# Mutating a minibinder against an aphid farnesol dehydrogenase-like protein

The target is farnesol dehydrogenase-like isoform X3 from Aphis craccivora.

Target sequence: MEKWNGKVAVVTGASSGIGEETCRQLVEKGMIVVGFARREDKLQVLEKDLKGKLGKFYYLKVDLCSEENILEAFDWVKKTLKSVDVLINNAGVWKYSDLLGNTNDWKQMFDTNVIGANICSREAIKIMEEIQIKEGHIININR

Starting binder sequence: MSEEEEREEELKRLEKEFKELMELLEKILESGDEDKKVKVEEIIEKMEDIHNKATEVLAEPYSNIKVTMIDVPFQ

Structure prediction before any mutation:
Amino acid sequence: MEKWNGKVAVVTGASSGIGEETCRQLVEKGMIVVGFARREDKLQVLEKDLKGKLGKFYYLKVDLCSEENILEAFDWVKKTLKSVDVLINNAGVWKYSDLLGNTNDWKQMFDTNVIGANICSREAIKIMEEIQIKEGHIININR
Amino acid sequence: MSEEEEREEELKRLEKEFKELMELLEKILESGDEDKKVKVEEIIEKMEDIHNKATEVLAEPYSNIKVTMIDVPFQ
Repeated sequence: MEKWNGKVAVVTGASSGIGEETCRQLVEKGMIVVGFARREDKLQVLEKDLKGKLGKFYYLKVDLCSEENILEAFDWVKKTLKSVDVLINNAGVWKYSDLLGNTNDWKQMFDTNVIGANICSREAIKIMEEIQIKEGHIININR
Repeated sequence: MSEEEEREEELKRLEKEFKELMELLEKILESGDEDKKVKVEEIIEKMEDIHNKATEVLAEPYSNIKVTMIDVPFQ
């Protein structure tokens, strides 16, 4: 029996790369996963792929540059799923090639992804505290 | 100063340090230094450390909330 069966995980940066694979693995282990990303089309493909697996996958189109959008997303999770047991901050993964483009673009990307991740952590902690969670986890994926 | 105020002040210090590292990163990317890539990687690691520390500060009041960092093995 998986310790995490039925537990709720929020995964940021869910539409590709590490975030997408994380969502697949957690759903296969029986977790309820909510994927946050900007690319709704990629999230819809992921949802389709994960139908019938042990866990469950939901997605929300979330722009981590928008505090309002993040707040709305966490309100949805609290109202619908009643918990956040795990938050996985993945949207801040970077590589050298991200820095080769327009300076203002990559500076905004760093600033926004870090601030957005901090807002996600704050909102997840608020839900964990409100429900008096027994064991909550915040996981930061570093490059 | 209350513990909550101390944590808020620490988060502000971390944000300031993060912004300073971003400015340094920009200067290094514009330079002709032959060890530029190594310096960039060191700065990004420091920026990640600051982000991770901010997460720990946010969770610090709550003993039932664990913070974990997972390093991806590629660049």

All structures and binding effects described here are computed predictions, not measurements.

## Round 1: Glu26→Gly, Leu58→Val and Ala59→Leu

In the binder's first helix, Glu26 rests against target Thr103 and Trp106 and forms a salt bridge with Lys107. In its second helix, Leu58 meets target Asn118, and Ala59 grazes target Ile125.

The predicted change in binding is a large decrease. The binder can no longer be placed reliably, so there are no new contacts to read. Glycine removes a charge and tends to destabilize helices, but any of the three mutations could contribute. The starting design remains the current lead.

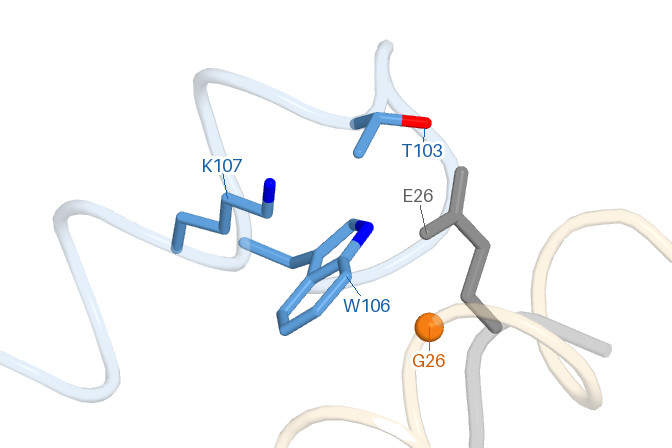
Glu26→Gly beside target Thr103, Trp106 and Lys107, with the old side chain gray, the new one orange and target residues blue. Throughout, dashed lines are the polar contacts of just the one model drawn; only those that persist from model to model count as bonds in the text.

## Round 2: Glu48→Asp

Glu48, in the binder's second helix, lies against target Asn142 and Arg143 and hydrogen-bonds to the Arg143 backbone.

Following this mutation, the complex is predicted to be about equally stable, so the lead is unchanged. Aspartate loses the packing against Arg143 but keeps the hydrogen bond, which may be the more important interaction.

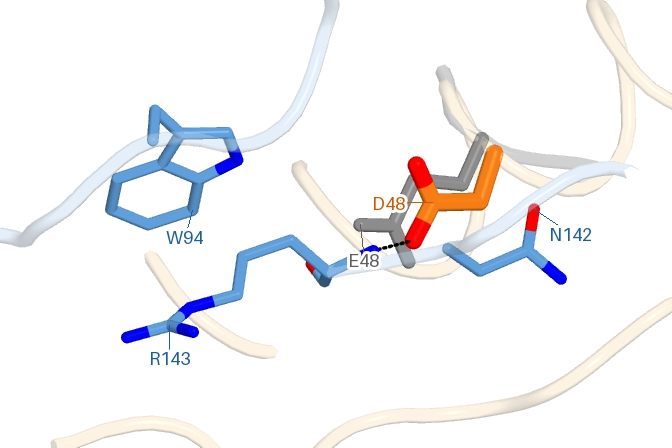
Glu48→Asp with target Trp94, Asn142 and Arg143.

## Round 3: Phe18→Gly, Leu58→Ala and Asn64→His

Binder Phe18, in the first helix, covers target Phe110 and Val114, while Leu58 meets target Asn118. The binder's loop residue Asn64 hydrogen-bonds to the target backbone at Ile133 and Gly136.

The expected outcome for engagement of the target is a loss, and the set is dropped. Gly18 and Ala58 hardly reach the target, while His64 shifts its side-chain bond to the backbone of target Lys134. Lost hydrophobic packing is a plausible cause, although no mutation is isolated.

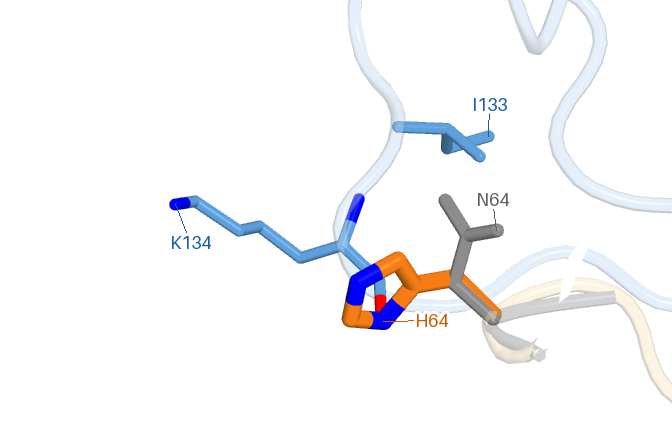
Asn64→His beside target Ile133 and Lys134.

## Round 4: Glu48→Leu

Binder Glu48, which touches target Asn142 and bonds to the Arg143 backbone, becomes nonpolar.

Computed binding decreases, so glutamate stays. Leucine fits against both target residues, but its side chain cannot hydrogen-bond. Since aspartate keeps that bond and is tolerated, polarity seems to matter more here than packing.

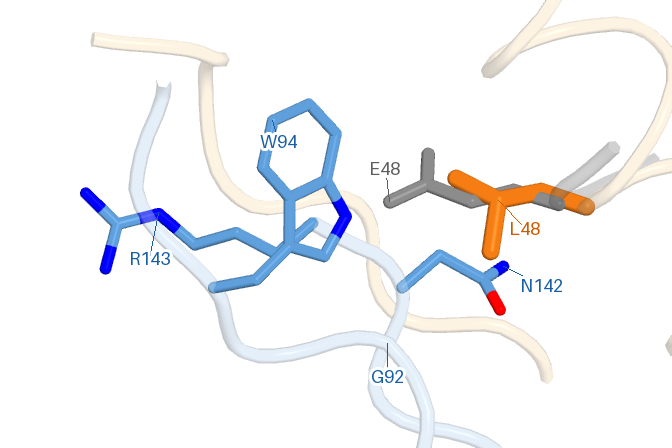
Glu48→Leu among target Gly92, Trp94, Asn142 and Arg143.

## Round 5: Lys66→Ala, Val72→Thr and Phe74→Pro

The binder's strand pairs with a target strand through backbone hydrogen bonds. Along it, Lys66 touches target His137, and Val72 touches target Ile18, Ile141 and Arg143. Just beyond, binder Phe74 brushes that same arginine.

With these mutations, the modelled complex is about as stable as before, and none is kept. Ala66 and Thr72 lose some packing and Pro74 makes no lasting contact. The backbone pairing survives, however, which may explain the tolerance.

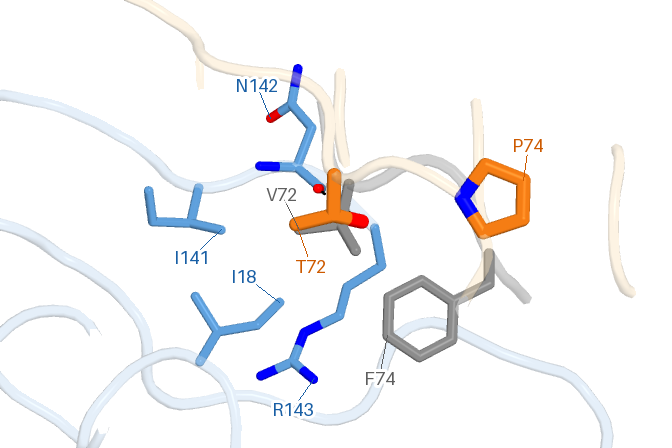
Val72→Thr and Phe74→Pro with target Ile18, Ile141, Asn142 and Arg143.

## Round 6: Ile70→Leu

Ile70, in the binder's strand, sits against target Ile139 and Ile141 and pairs with the backbone of target Asn140 and Asn142.

The predicted outcome for target engagement is essentially no change, and isoleucine stays. Leucine reproduces these contacts, suggesting that either aliphatic shape suits this hydrophobic patch.

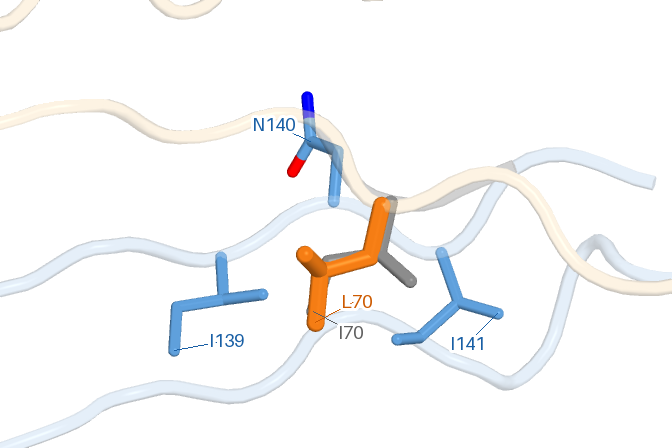
Ile70→Leu alongside target Ile139, Asn140 and Ile141.

## Round 7: Glu23→Leu, Glu48→Gln and Asn64→Asp

Binder Glu23, in the first helix, forms a salt bridge with target Lys107. Binder Glu48 and Asn64 bond to the target backbone at Arg143 and Ile133, respectively.

No appreciable change in binding is computed, so the lead stands. Leu23 loses the salt bridge, Gln48 keeps its hydrogen bond, and Asp64 trades the Ile133 bond for contact with target Lys134. The lost interactions appear dispensable, unless the mutations offset one another.

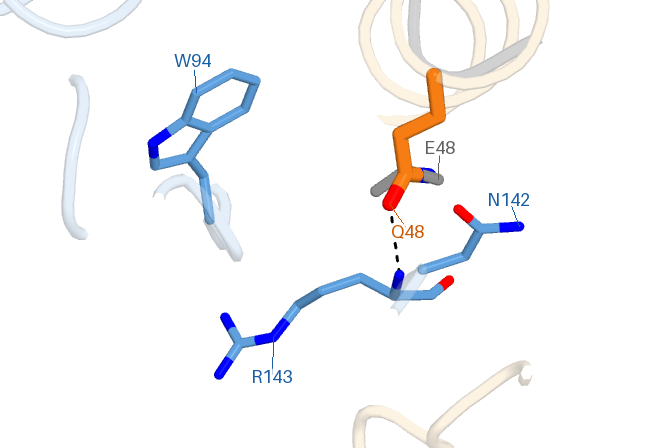
Glu48→Gln near target Trp94, Asn142 and Arg143.

## Round 8: Asn52→Tyr

From the binder's second helix, Asn52 hydrogen-bonds to target Asn140 and Asn142.

After this mutation, the complex is predicted to be less stable, and asparagine stays. Tyrosine only skims Asn140, and binder His51 also loses its bond to that residue. The bulky ring probably cannot fit a polar network that a compact amide joins easily.

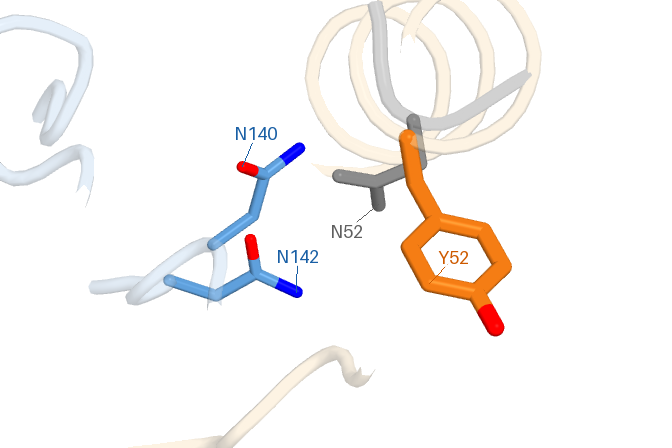
Asn52→Tyr with target Asn140 and Asn142.

## Round 9: His51→Lys

His51, also in the binder's second helix, hydrogen-bonds to target Asn140.

The computed outcome for engagement of the target is an improvement, and this design becomes the current lead. Lys51 lies along target Val114, Ala117 and Asn140 and bonds to Asn142 and the Ile141 backbone. Lysine likely suits this mixed site because its carbon chain covers nonpolar surface while its amine reaches oxygen acceptors. Elsewhere, binder Glu15 and Phe18 gain contact with target Ile115, while binder Glu23 loses its salt bridge.

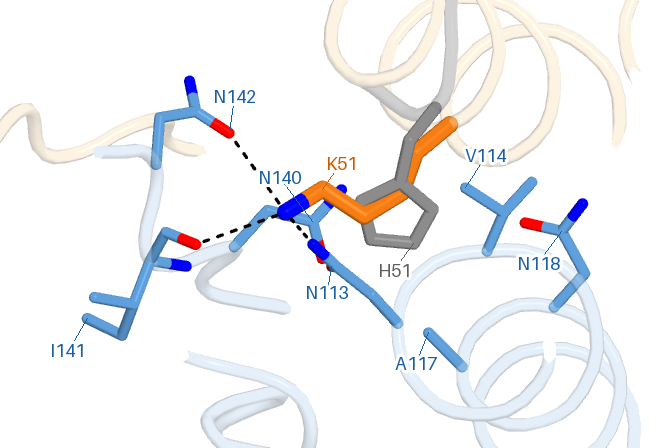
His51→Lys among target Val114, Ala117, Asn140, Ile141 and Asn142.

## Round 10: Phe18→Tyr

In the current lead, binder Phe18 contacts target Phe110, Asp111, Val114 and Ile115.

The predicted change in binding is negligible, so the mutation is not adopted. Tyrosine keeps most of the packing and adds hydrogen bonds to target Asp111 and the nearby backbone. Those bonds may only repay the cost of taking the hydroxyl out of water.

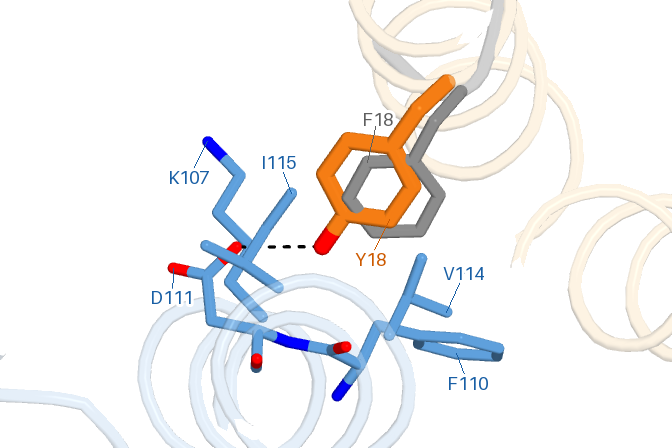
Phe18→Tyr with target Phe110, Asp111, Val114 and Ile115.

## Round 11: Glu48→Asp, Leu58→Phe and Phe74→Asn

Binder Glu48 contacts target Asn142 and Arg143. In this lead, binder Leu58 rests on target Asn118 and Arg122, and binder Phe74 on target Trp94 and Arg143.

Following these mutations, the modelled complex is less stable, and they are discarded. Phe58 gains no new partners, and Asn74 loses Trp94. Since Asp48 alone is tolerated in the starting design, extra bulk at 58 or the missing ring at 74 is the likelier cause.

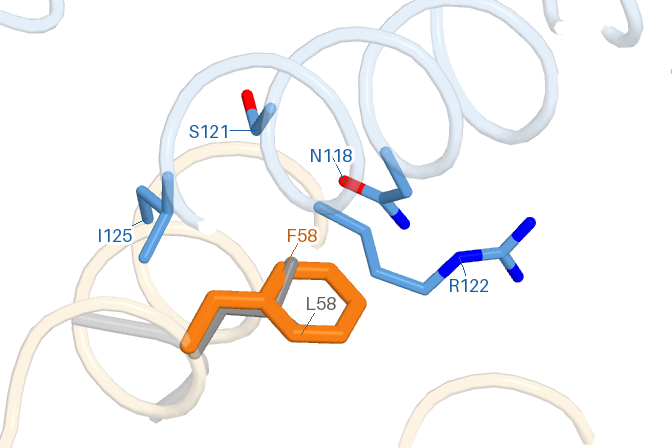
Leu58→Phe beside target Asn118, Ser121, Arg122 and Ile125.

## Round 12: Asp71→Leu

Asp71, in the binder's strand, hydrogen-bonds to target Asn142.

For target engagement, the predicted result is a loss, so aspartate stays. Leucine touches target Asn142 and Arg143 without making that bond, and binder Lys51 loses its own bond to Asn142. Aspartate may therefore help organize the surrounding polar network.

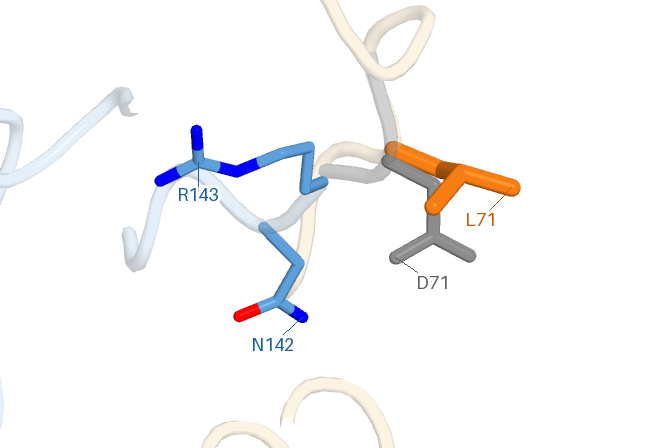
Asp71→Leu next to target Asn142 and Arg143.

## Round 13: Lys37→Phe, Asn52→Gly and Val67→Thr

In the binder's second helix, Lys37 leans on target Tyr96, and Asn52 bonds to target Asn140 and Asn142. In its strand, Val67 lightly touches target Ile138.

Binding is expected to decrease, and the lead holds. Neither Phe37 nor Gly52 keeps a persistent contact, and Thr67 remains peripheral. Losing the Asn52 bonds is a plausible cause, as in round 8, but lost packing on Tyr96 could also matter.

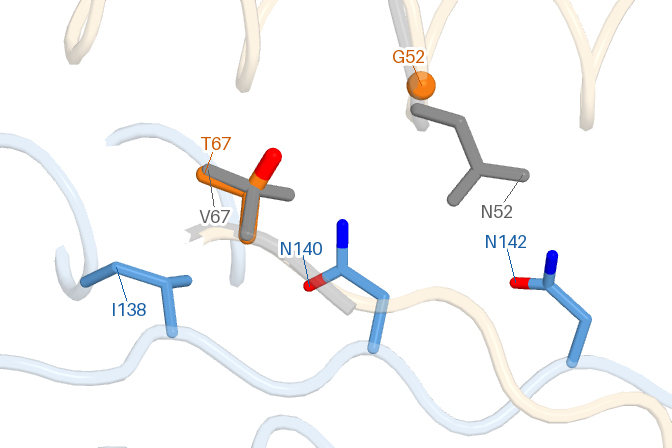
Asn52→Gly and Val67→Thr with target Ile138, Asn140 and Asn142.

## Round 14: Met22→Leu

Met22, in the binder's first helix, nestles against target Lys107 and Phe110.

With leucine in place, the computed stability of the complex is about the same, and methionine stays. Leucine retains only Phe110, suggesting that covering this ring is the position's main contribution.

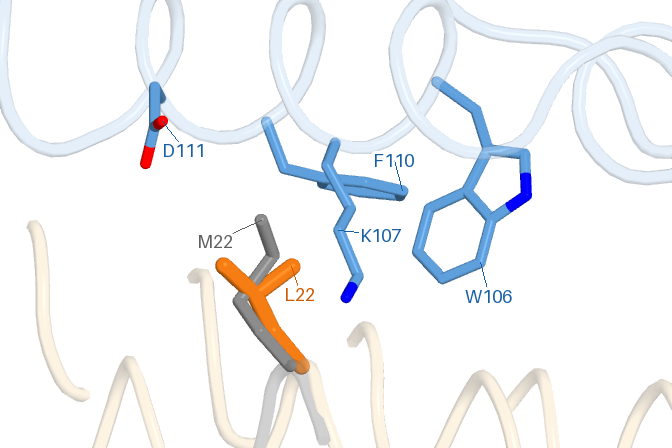
Met22→Leu near target Trp106, Lys107, Phe110 and Asp111.

## Round 15: Glu26→Gln, Leu29→Met and Leu58→Thr

Binder Glu26 touches target Trp106 and pairs with the charge of Lys107. One turn along, Leu29 contacts target Leu99 and Trp106. Binder Leu58 rests on target Asn118 and Arg122.

The modelled outcome for engagement is a loss, so the set is dropped. Gln26 disengages, Met29 shifts to target Tyr96, and Thr58 hydrogen-bonds to target Asn118. Losing the salt bridge and disturbing the packing around Trp106 may outweigh that new bond, though the effects cannot be separated.

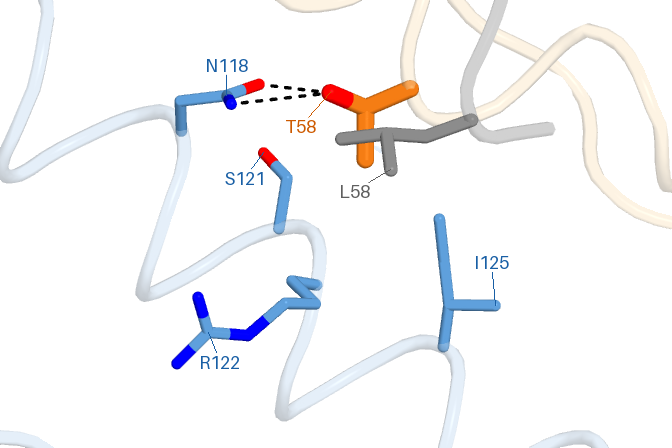
Leu58→Thr with target Asn118, Ser121, Arg122 and Ile125.

## Round 16: Phe18→Met, Ile50→Met and Val72→Arg

Binder Phe18 covers the target helix around Phe110 and Ile115, and Ile50, in the second helix, grazes target Val114. Binder Val72 contacts target Ile18 and Ile141.

After these mutations, the complex is predicted to be less stable, and none is retained. Met18 reaches only target Phe110 and Val114, Met50 makes no sustained contact, and Arg72 adds target Val93 and Arg143. Reduced coverage at 18 or a charge near nonpolar residues at 72 could be responsible.

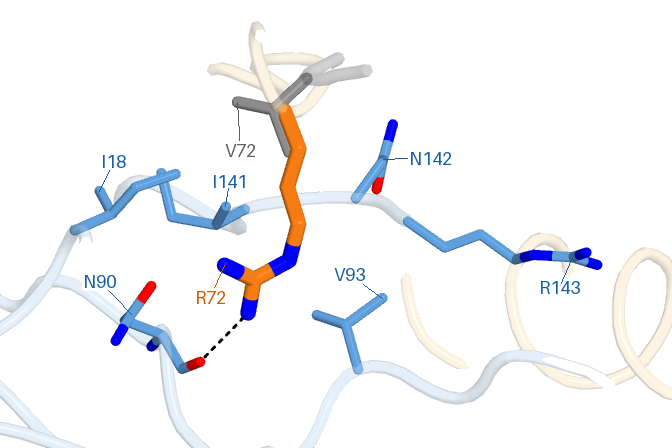
Val72→Arg among target Ile18, Val93, Ile141 and Arg143.

## Round 17: Ile65→Leu

Ile65, in the binder's strand, tucks against target Ile125, Met128 and Ile138.

Engagement of the target is computed to be essentially unchanged, so isoleucine stays. Leucine keeps Ile125 and Met128 and exchanges Ile138 for target Gly136. This hydrophobic patch apparently accepts either branching pattern.

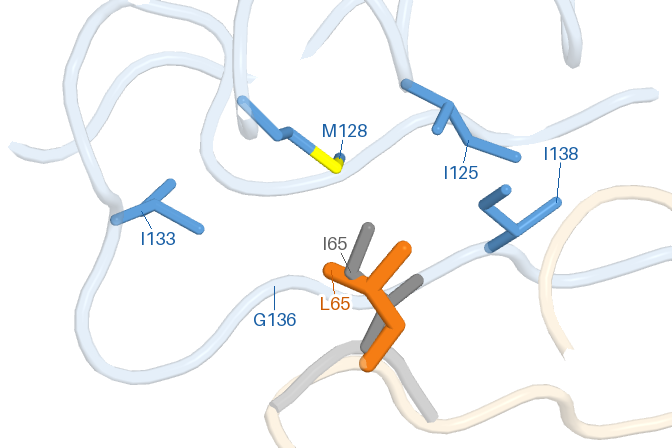
Ile65→Leu beside target Ile125, Met128, Gly136 and Ile138.

## Round 18: Ala59→Tyr, Met69→Gln and Phe74→Val

Binder Ala59 just reaches target Ile125, and Met69, in the strand, skims target Asn140 and Asn142. Binder Phe74 lies against target Trp94 and Arg143.

Predicted binding falls sharply, and the lead stands. Tyr59 adds no packing, Gln69 bonds to target Asn142, and Val74 loses Trp94. Binder Asn52 also loses its bond to Asn142, perhaps through competition with glutamine. These contacts do not clearly explain so large a drop.

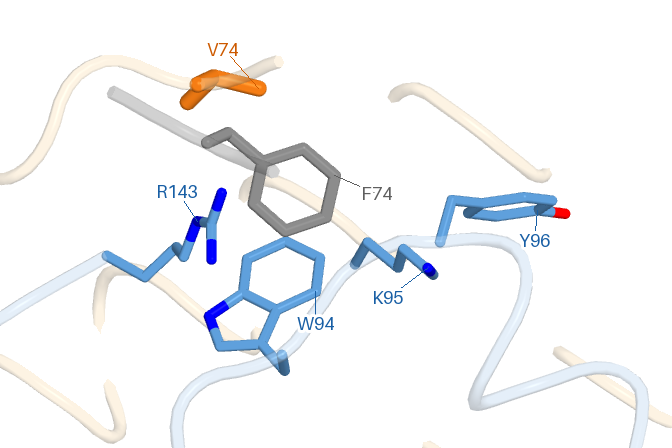
Phe74→Val with target Trp94, Lys95, Tyr96 and Arg143.

## Round 19: Phe18→Tyr, Lys37→Arg and Ala54→Met

Binder Phe18 contacts target Phe110, Asp111, Val114 and Ile115. In the binder's second helix, Lys37 leans on target Tyr96, and Ala54 scarcely reaches target Asn118.

Following these mutations, the complex is predicted to be more stable, and all three enter the lead. Tyr18 adds the hydrogen bonds seen in round 10, Arg37 keeps Tyr96, and Met54 settles against Asn118. Because Tyr18 alone makes little difference, the gain probably involves the longer reach of Met54, the flat guanidinium group of Arg37, or the mutations acting together.

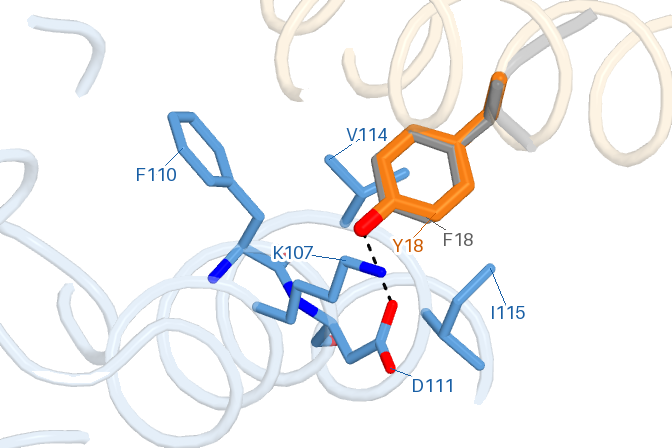
Phe18→Tyr alongside target Phe110, Asp111, Val114 and Ile115.

## The final design

The best design overall carries Phe18→Tyr, Lys37→Arg, His51→Lys and Ala54→Met. It is predicted to bind better than the starting design, and its interface is modelled with confidence.

Final binder sequence: MSEEEEREEELKRLEKEYKELMELLEKILESGDEDKRVKVEEIIEKMEDIKNKMTEVLAEPYSNIKVTMIDVPFQ

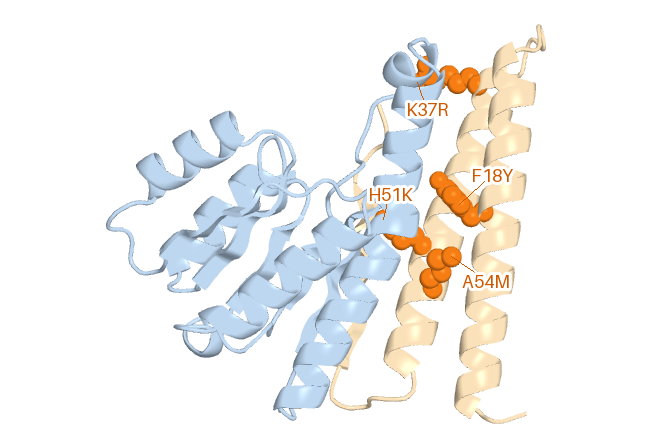
The whole final complex, with the target pale blue, the binder pale orange and the mutated side chains as orange spheres.

## What this target wants from a binder

The predictions favor a binder strand that pairs with the target backbone from Gly136 to Asn142. Binder positions 65 and 70 add aliphatic packing, and either isoleucine or leucine serves.

Around target Asn140 and Asn142, they favor hydrogen-bonding side chains on the binder: Asn52, Asp71, a polar residue at 48 and especially Lys51, the only mutation to improve predicted binding by itself. Leucine at 48 or 71 and tyrosine at 52 are each disfavored.

Along the target helix bearing Trp106 and Phe110, the favored binder has an aromatic ring at 18, methionine or leucine at 22, and Glu26, Leu29 and Leu58. Its Arg37, Met54 and Phe74 cover target Tyr96, Asn118 and Trp94, respectively. Most of these preferences rest on combined mutations and are less certain. With the same caution, the predictions argue against glycine at helical contact positions, bulky residues at 59, and removing the ring at 18.